# Fitting a minibinder to a DUF1285 domain

The surface this binder covers lies on a DUF1285 domain-containing protein from Bacillota. It brings together a short helical stretch, several strands and their loops, mixing hydrophobic side chains with charged ones. All structures and effects on binding described here are computed, not measured.

Target sequence: MYITEIKIGRDGKWYANGNEMFRLPIVNLFARHLERDENGGYYIHLREETFPVVVEDAPFYAIGIDESQEDLTLVFHDRQEMKITEPMKIHFVGDVPYITFRWEGDTRLSRGVYWRMSEYFEQRGDDIYIVPPKKN

Starting binder, 81 residues: MEEDEELTEEDEEFVEEAAEYIKEEAEEEGVDISDDFEEQLKKLLGNPKIRPLLRILLIFFMFGSPKEVLEEIRKIFFGLQ

Modelled complex:
């Protein structure tokens, strides 16, 4: 068995040789160690070994939102979490919304997350920002 | 020179998390795993002769059981002697 391709699909899922990586703890491990070179290429490395990762759309994909805490928290397919504690710009490519986790515009918002976050939107000039609730 | 190298902190964290996942799966399946498994895996990573370690880990995490992962690691250890 020999793996020649690792890919993050348009659905945010990870694939090895075209087969979905369904063990999410492993997907989480790899996603947390994902790196990006100066030319926009993605890869994982361990010591001197590197393995390129093909990214079809974005490396991260927000599929859930947790509003039960004082902060606004996004949950990714790879099980990473992102707290939004300051205003955050939404980057649009056509009608598709993206936000920034590690690299500008690197996180696609699912339709459900986008709709649920609409109450936190503020127009700022030509841009839309996600503004988290203020603490009193 | 062919000497073991110390891992970076990032590499050690990667190995520690991978080792913990394998230990948890092995316990659920009743597979015996040594107390020094994490140190064995770190030693393998630091050996320059163990070049395709990331690919081996990918294969075993995706397609193998904890027993198969341990057997392949043991084969690599014996091959280093």

Binder helix 1 lies along the target's helical stretch around L29, helix 2 meets target L46 and R47, and helix 3 reaches from target F51 toward M21. Each round makes swaps in the binder and compares the result with the incumbent, the best design so far.

## Round 1: I59L/F60K

In helix 3, I59 rests against target M1 and I3, while F60 has no steady partner. Predicted binding is reduced, so the starting design stays. The variant cannot be placed reliably, leaving neither swap individually to blame.

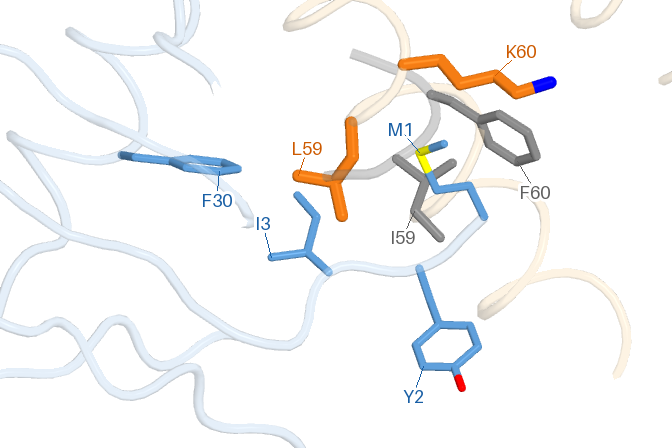
I59L/F60K near target M1, Y2, I3 and F30, with old side chains gray, new ones orange and target residues blue. In every panel, a dashed line is a polar contact in that particular model; only those that persist from model to model count as bonds in the text.

## Round 2: L45H/L57F

L45 in helix 2 touches target L46 and R47 and hydrogen-bonds to R47 through the backbone; L57 only grazes target L46. The pair is predicted to impair binding and is dropped. Its placement is uncertain, though polar histidine may be a poor substitute beside a leucine.

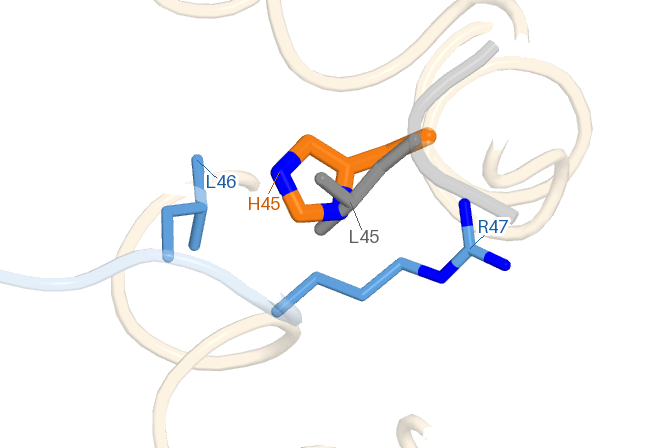
L45H beside target L46 and R47, with the variant laid onto the earlier pose.

## Round 3: E5D/F14L

Loop residue E5 brushes target R47, and F14 in helix 1 nestles among target L29, F30, H33, I44 and L46. This variant scores below the incumbent, which stays. No dependable pose emerges; leucine plausibly underfills the hydrophobic space that the ring occupied.

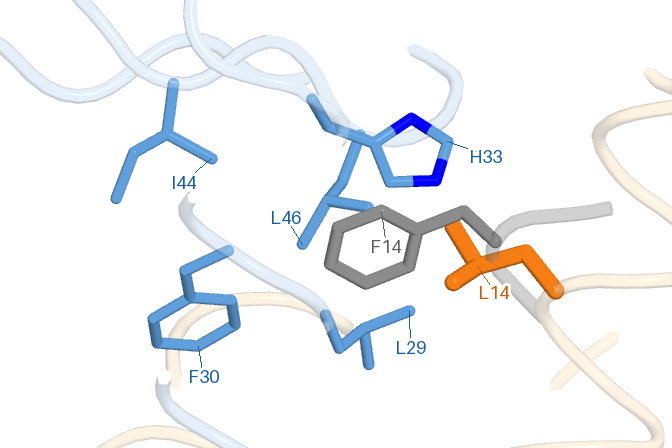
F14L among target L29, F30, H33, I44 and L46.

## Round 4: R55I/F60K/G64L

R55 in helix 3 leans on target F51, F60 has no lasting contact, and loop residue G64 skims target R23. Predicted binding is greatly improved, and all three swaps enter the incumbent.

The binder shifts. I55 meets target L46 and F51, K60 lightly touches target M1 and I3, and L64 still skims R23. Binder D11 gains a salt bridge to target R47, and binder E10 escapes the like charge of target E35. Isoleucine probably suits this greasy patch better than arginine, but no swap is isolated.

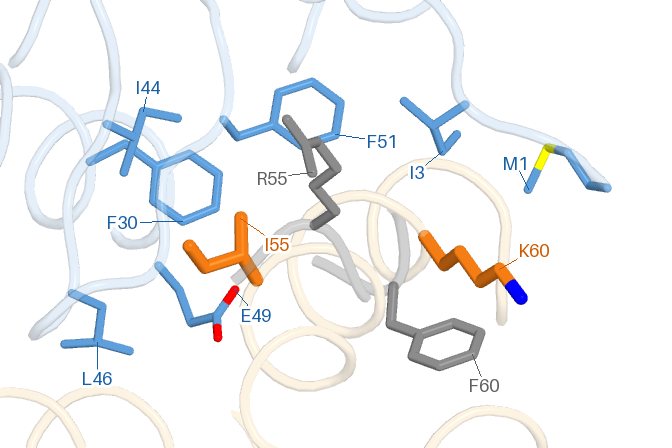
R55I/F60K near target M1, I3, L46 and F51, with the old binder laid onto the new pose.

## Round 5: I59V/M62L

I59 now sits against target I3, I6, F30 and F51, and M62 against target M21, R23 and I26. These swaps are expected to reduce affinity sharply and are discarded. Without a trustworthy pose, we can only suspect that valine reaches too little or that branched leucine fits awkwardly.

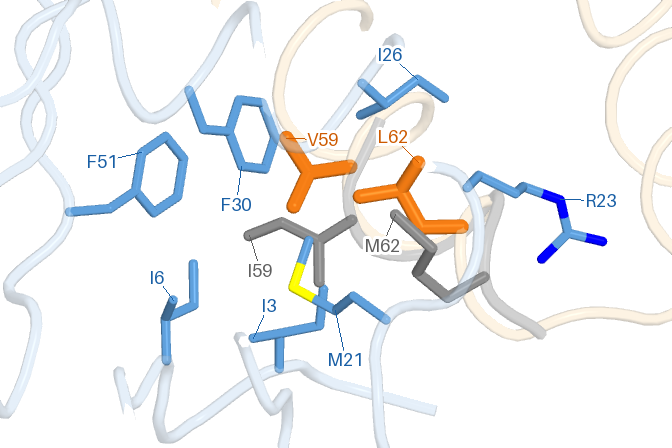
I59V/M62L near target I3, I6, M21, R23, I26, F30 and F51.

## Round 6: E10I/E17D/F61S

E10 touches target H33, while E17 lies on target L29 and forms a salt bridge with R32. F61 contacts target R23 and hydrogen-bonds to it through the backbone. The trio scores far below the incumbent and is set aside. The pose is unresolved, but aspartate may be too short for the bridge, and serine gives up a broad ring.

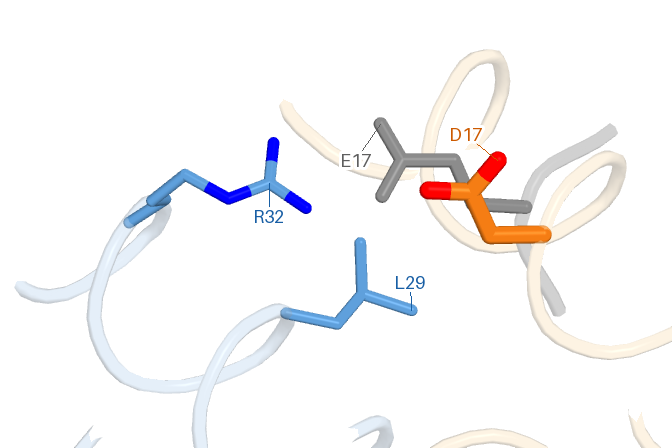
E17D beside target L29 and R32, with the variant laid onto the earlier pose.

## Round 7: F14Y/I55V

F14 contacts target L29, H33 and L46; I55 contacts target L46 and F51. Predicted binding falls steeply, so the incumbent holds.

In a shifted pose, Y14 touches target L29 and R32, leaving H33 and L46. V55 adds target F30 and E49, a reminder that extra contacts need not help. Tyrosine's hydroxyl may be unwelcome in the hydrophobic recess, though valine could also contribute.

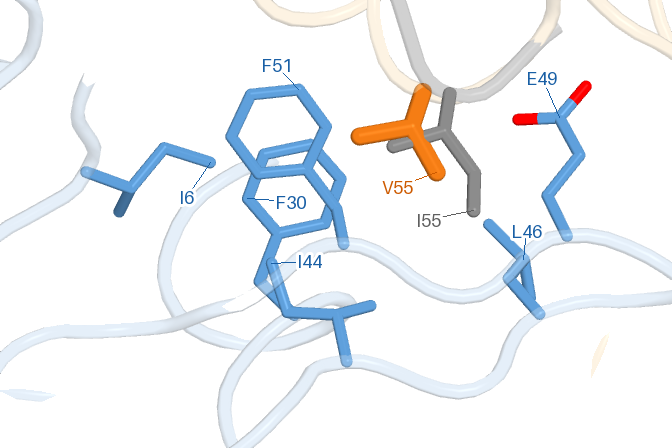
I55V among target I6, F30, I44, L46, E49 and F51.

## Round 8: E10Y/F63M

E10 rests on target H33, and F63 in helix 3 spans target M1, I3, A16 and N19. The changes are predicted to impair binding severely, and neither is kept. No placement is reliable; flexible methionine may replace the flat ring poorly, or tyrosine may crowd H33.

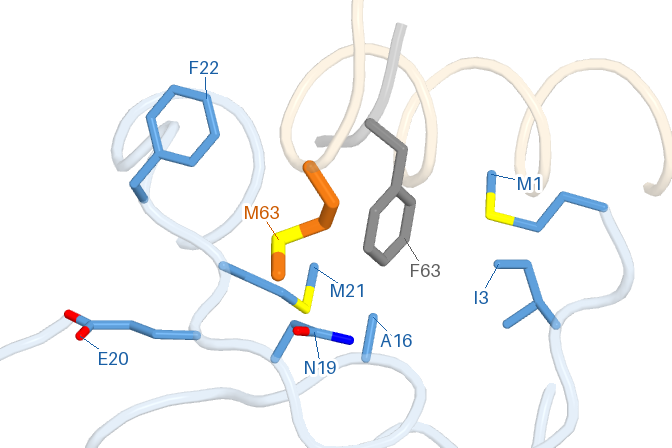
F63M near target M1, I3, A16 and N19, with the variant laid onto the earlier pose.

## Round 9: L45Y/M62A

L45 lies against target L46 and R47, and M62 against target M21, R23 and I26. The pair is expected to enhance affinity and becomes the incumbent.

Y45 rests on target R47. A62 retains target M21 and I26 and forms backbone-to-backbone hydrogen bonds with F22 and R23. Binder F14 and I55 both gain target F30. A small side chain probably lets the main chains approach, although tyrosine against arginine may help too.

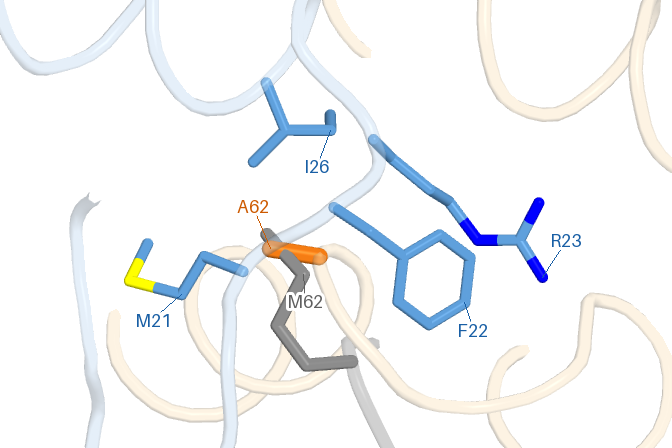
M62A beside target M21, F22, R23 and I26.

## Round 10: E17R/R51E/F63Q

E17 pairs with target R32. R51 in helix 3 bridges to target E48 while lying near positive R47, and F63 touches target A16, N19 and F22. Predicted binding is much reduced; the incumbent is unchanged.

R17 now faces the like charge of target R32. E51 gains a bridge to target R47 but approaches negative E49, and Q63 hydrogen-bonds to the target backbone at A16 and N19. Repulsion and loss of the ring plausibly outweigh these new bonds.

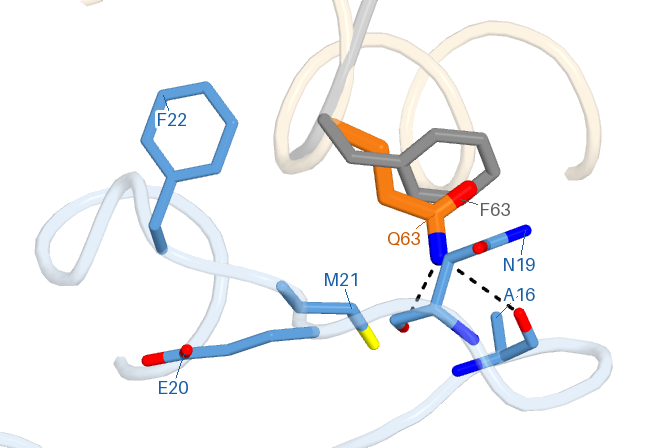
F63Q near target A16, N19, E20, M21 and F22.

## Round 11: E6A/A18L

Loop residue E6 grazes target R47, and A18 in helix 1 grazes target L29. The variant scores far below the incumbent and is rejected. A6 still grazes R47, L18 has no steady partner, and binder I59 loses target M21. These modest changes do not explain so large a drop.

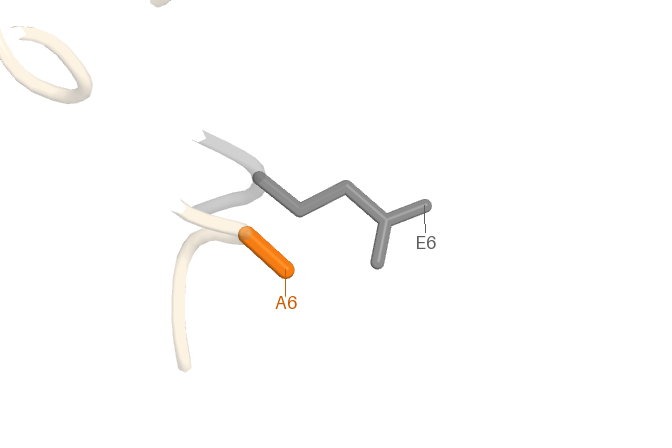
E6A, with no target residue close enough to draw.

## Round 12: E25D/I59L

E25 in helix 1 forms a salt bridge with target R23, and I59 contacts target M21 and F30. Predicted binding is essentially unchanged, so the incumbent remains. D25 keeps the bridge, while L59 touches target I3, I6 and F30. Preserving charge and hydrophobic bulk seems sufficient here, which cautions against blaming leucine alone for round 1.

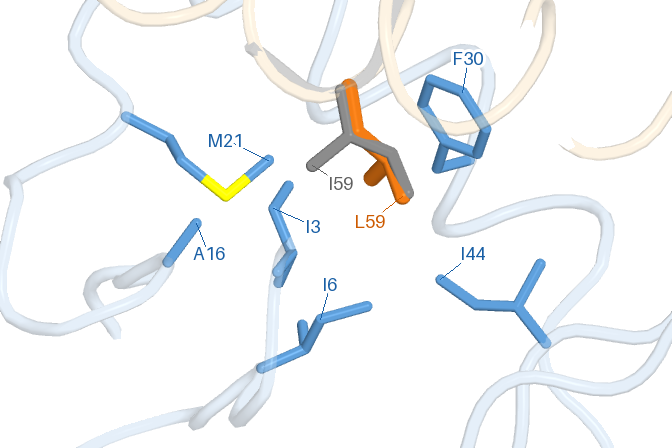
I59L among target I3, I6, A16, M21, F30 and I44.

## Round 13: E29L/Y45G

E29 in helix 1 brushes target R23, and Y45 leans on target R47. These swaps are expected to reduce affinity greatly and are not retained. Neither new residue holds a contact, and binder I55 loses target F30 and E49. Glycine removes the ring and may loosen helix 2, possibly unsettling the wider interface.

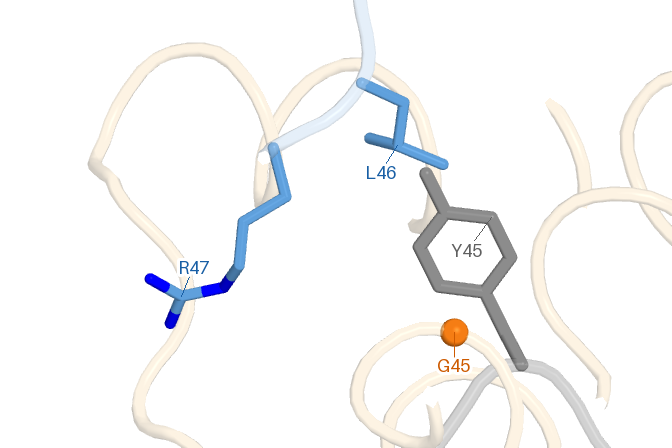
Y45G beside target L46 and R47.

## Round 14: Y45L/F63Y/P66A

Y45 contacts target R47, F63 contacts target A16, N19 and F22, and P66 in helix 4 skims target R23. The combination scores far below the incumbent, which carries on.

L45 touches target L46 instead of R47, Y63 loses F22, and A66 still skims R23. Either lost contact could matter, as could removing a rigid proline.

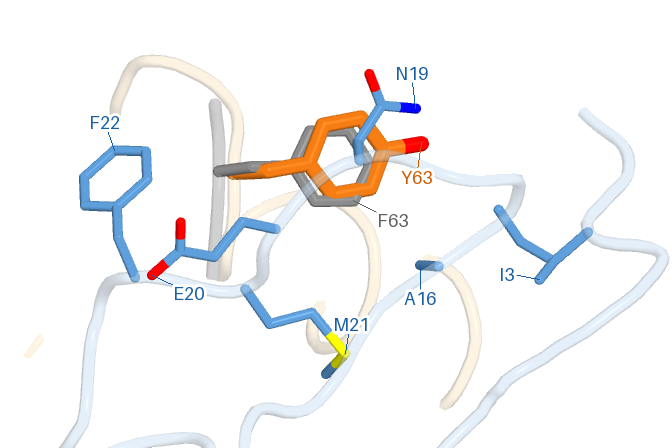
F63Y near target I3, A16, N19, E20, M21 and F22.

## Round 15: F61K/A62M

F61 lies against target R23 and I26, and A62 bonds backbone to backbone with target F22 and R23. The pair is predicted to impair binding heavily and is dropped.

K61 brings positive charge close to target R23. M62 keeps a backbone hydrogen bond with R23 but loses the one to F22. Repulsion and renewed bulk are both plausible causes, the latter consistent with round 9.

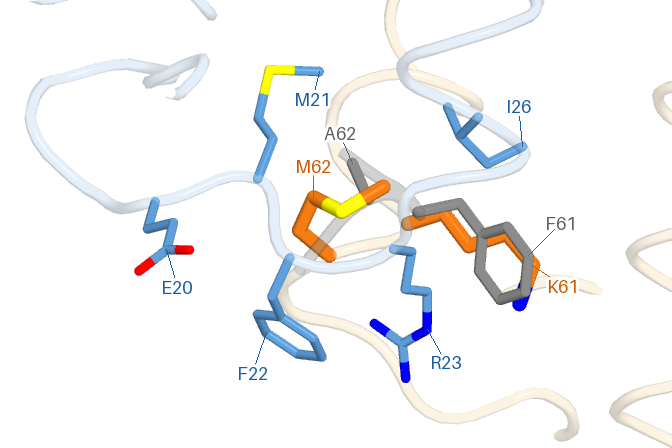
F61K/A62M beside target E20, M21, F22, R23 and I26.

## Round 16: Y21L/P52R

Y21 in helix 1 touches target R23, P25 and I26, while P52 in helix 3 touches target E49. Predicted binding is improved, and this variant takes over as incumbent.

L21 keeps target P25 and I26. R52 forms a salt bridge with target E49, reaches F51 and hydrogen-bonds to the backbone of T50. Arginine offers charge and hydrogen-bond donors that proline lacks, a likely benefit, though leucine may share the credit.

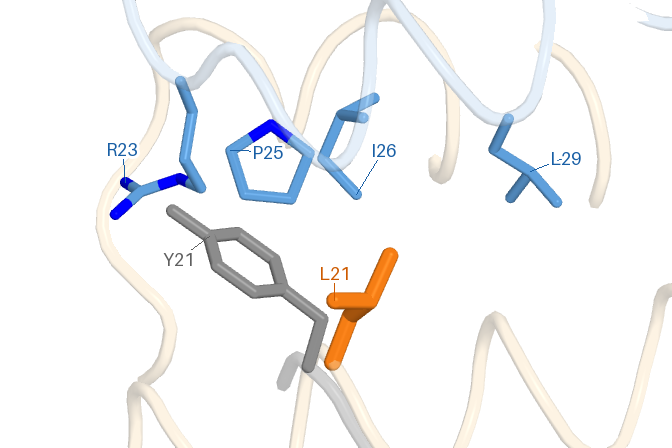
Y21L near target R23, P25, I26 and L29.

## Round 17: E3Y/E12V

Neither E3, in the opening loop, nor E12, in helix 1, holds a target contact. The variant scores below the incumbent and is passed over. The new residues also lack partners, while binder I56 loses target I3 and binder I59 loses target M21. The effect seems indirect, with no evident cause.

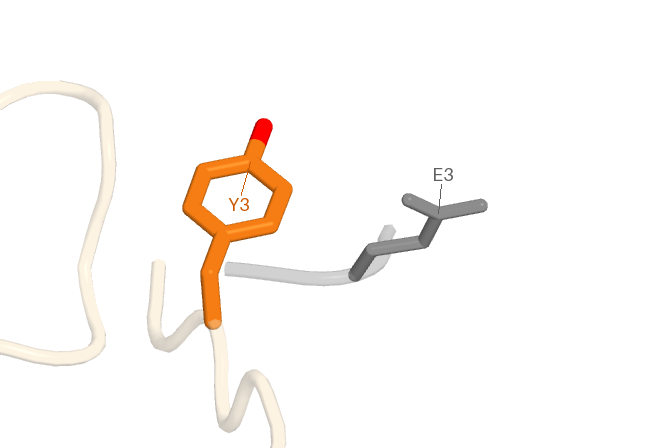
E3Y, with the old binder laid onto the new pose and no target residue close enough to draw.

## Round 18: E2N/I56T

Loop residue E2 has no steady partner, and I56 in helix 3 contacts target M1, I3 and F51. Predicted binding stays about level, and the incumbent is kept. N2 remains unengaged, while T56 touches target M1, Y2 and I3. Threonine's similar branching may be enough here.

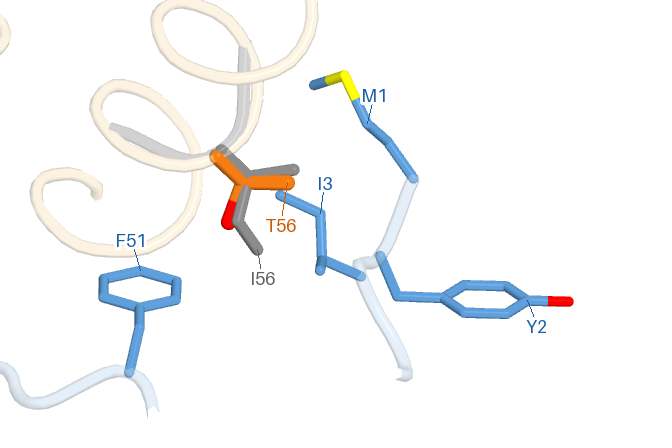
I56T near target M1, Y2, I3 and F51.

## Round 19: I33V/I59L

Loop residue I33 makes no lasting contact, and I59 touches target I3, M21, F30 and F51. The variant scores about the same, leaving the incumbent in place. V33 stays off the interface, and L59 meets target I3, I6 and F30. As in round 12, leucine appears to fill this space adequately.

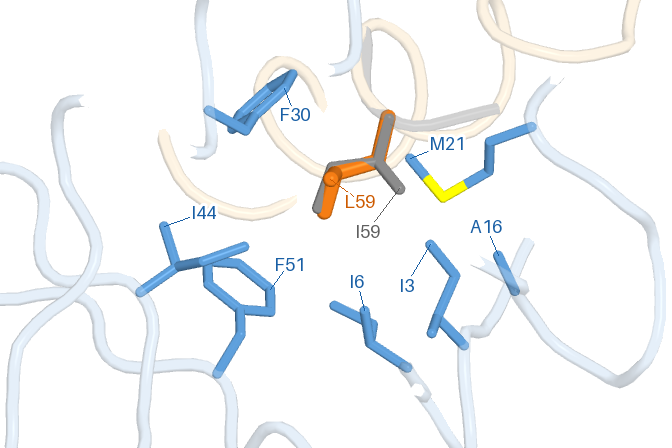
I59L among target I3, I6, A16, M21, F30, I44 and F51.

## The final design

The best design comes from round 16 and carries Y21L/L45Y/P52R/R55I/F60K/M62A/G64L. Its modelled interface is confident, and its predicted binding far exceeds that of the start.

Final sequence: MEEDEELTEEDEEFVEEAAELIKEEAEEEGVDISDDFEEQLKKLYGNPKIRRLLIILLIKFAFLSPKEVLEEIRKIFFGLQ

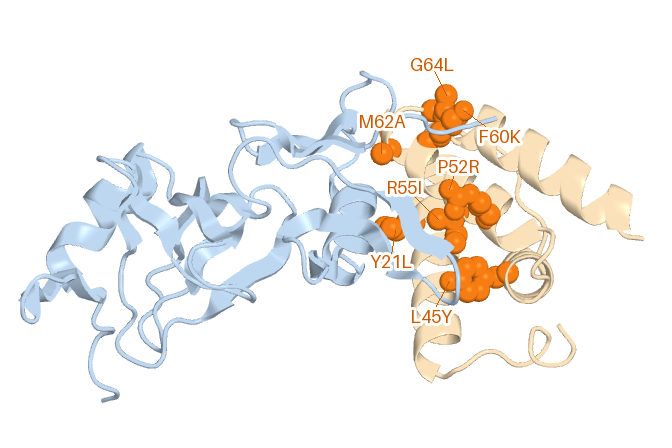
The final complex, with the target pale blue, the binder pale orange and side chains that differ from the start as orange spheres.

## What this target wants

The predictions favor hydrophobic cover over target F30, L46 and F51, supplied by binder F14, I55 and isoleucine or leucine at 59. They also favor binder L21 against target P25 and I26, phenylalanines at 61 and 63, and small A62, whose backbone meets target F22 and R23.

Around that core, they favor complementary partners for the target's charges: binder D11 and aromatic Y45 for R47, binder E17 for R32, an acid at binder position 25 for R23, and binder R52 for E49.

They disfavor designs that put positive charge beside target R23 or R32, restore bulk at binder position 62, or replace binder F14, Y45, F61 or F63. Even distant swaps can carry a predicted cost. Because every round changes several residues, these preferences remain inferences from combinations.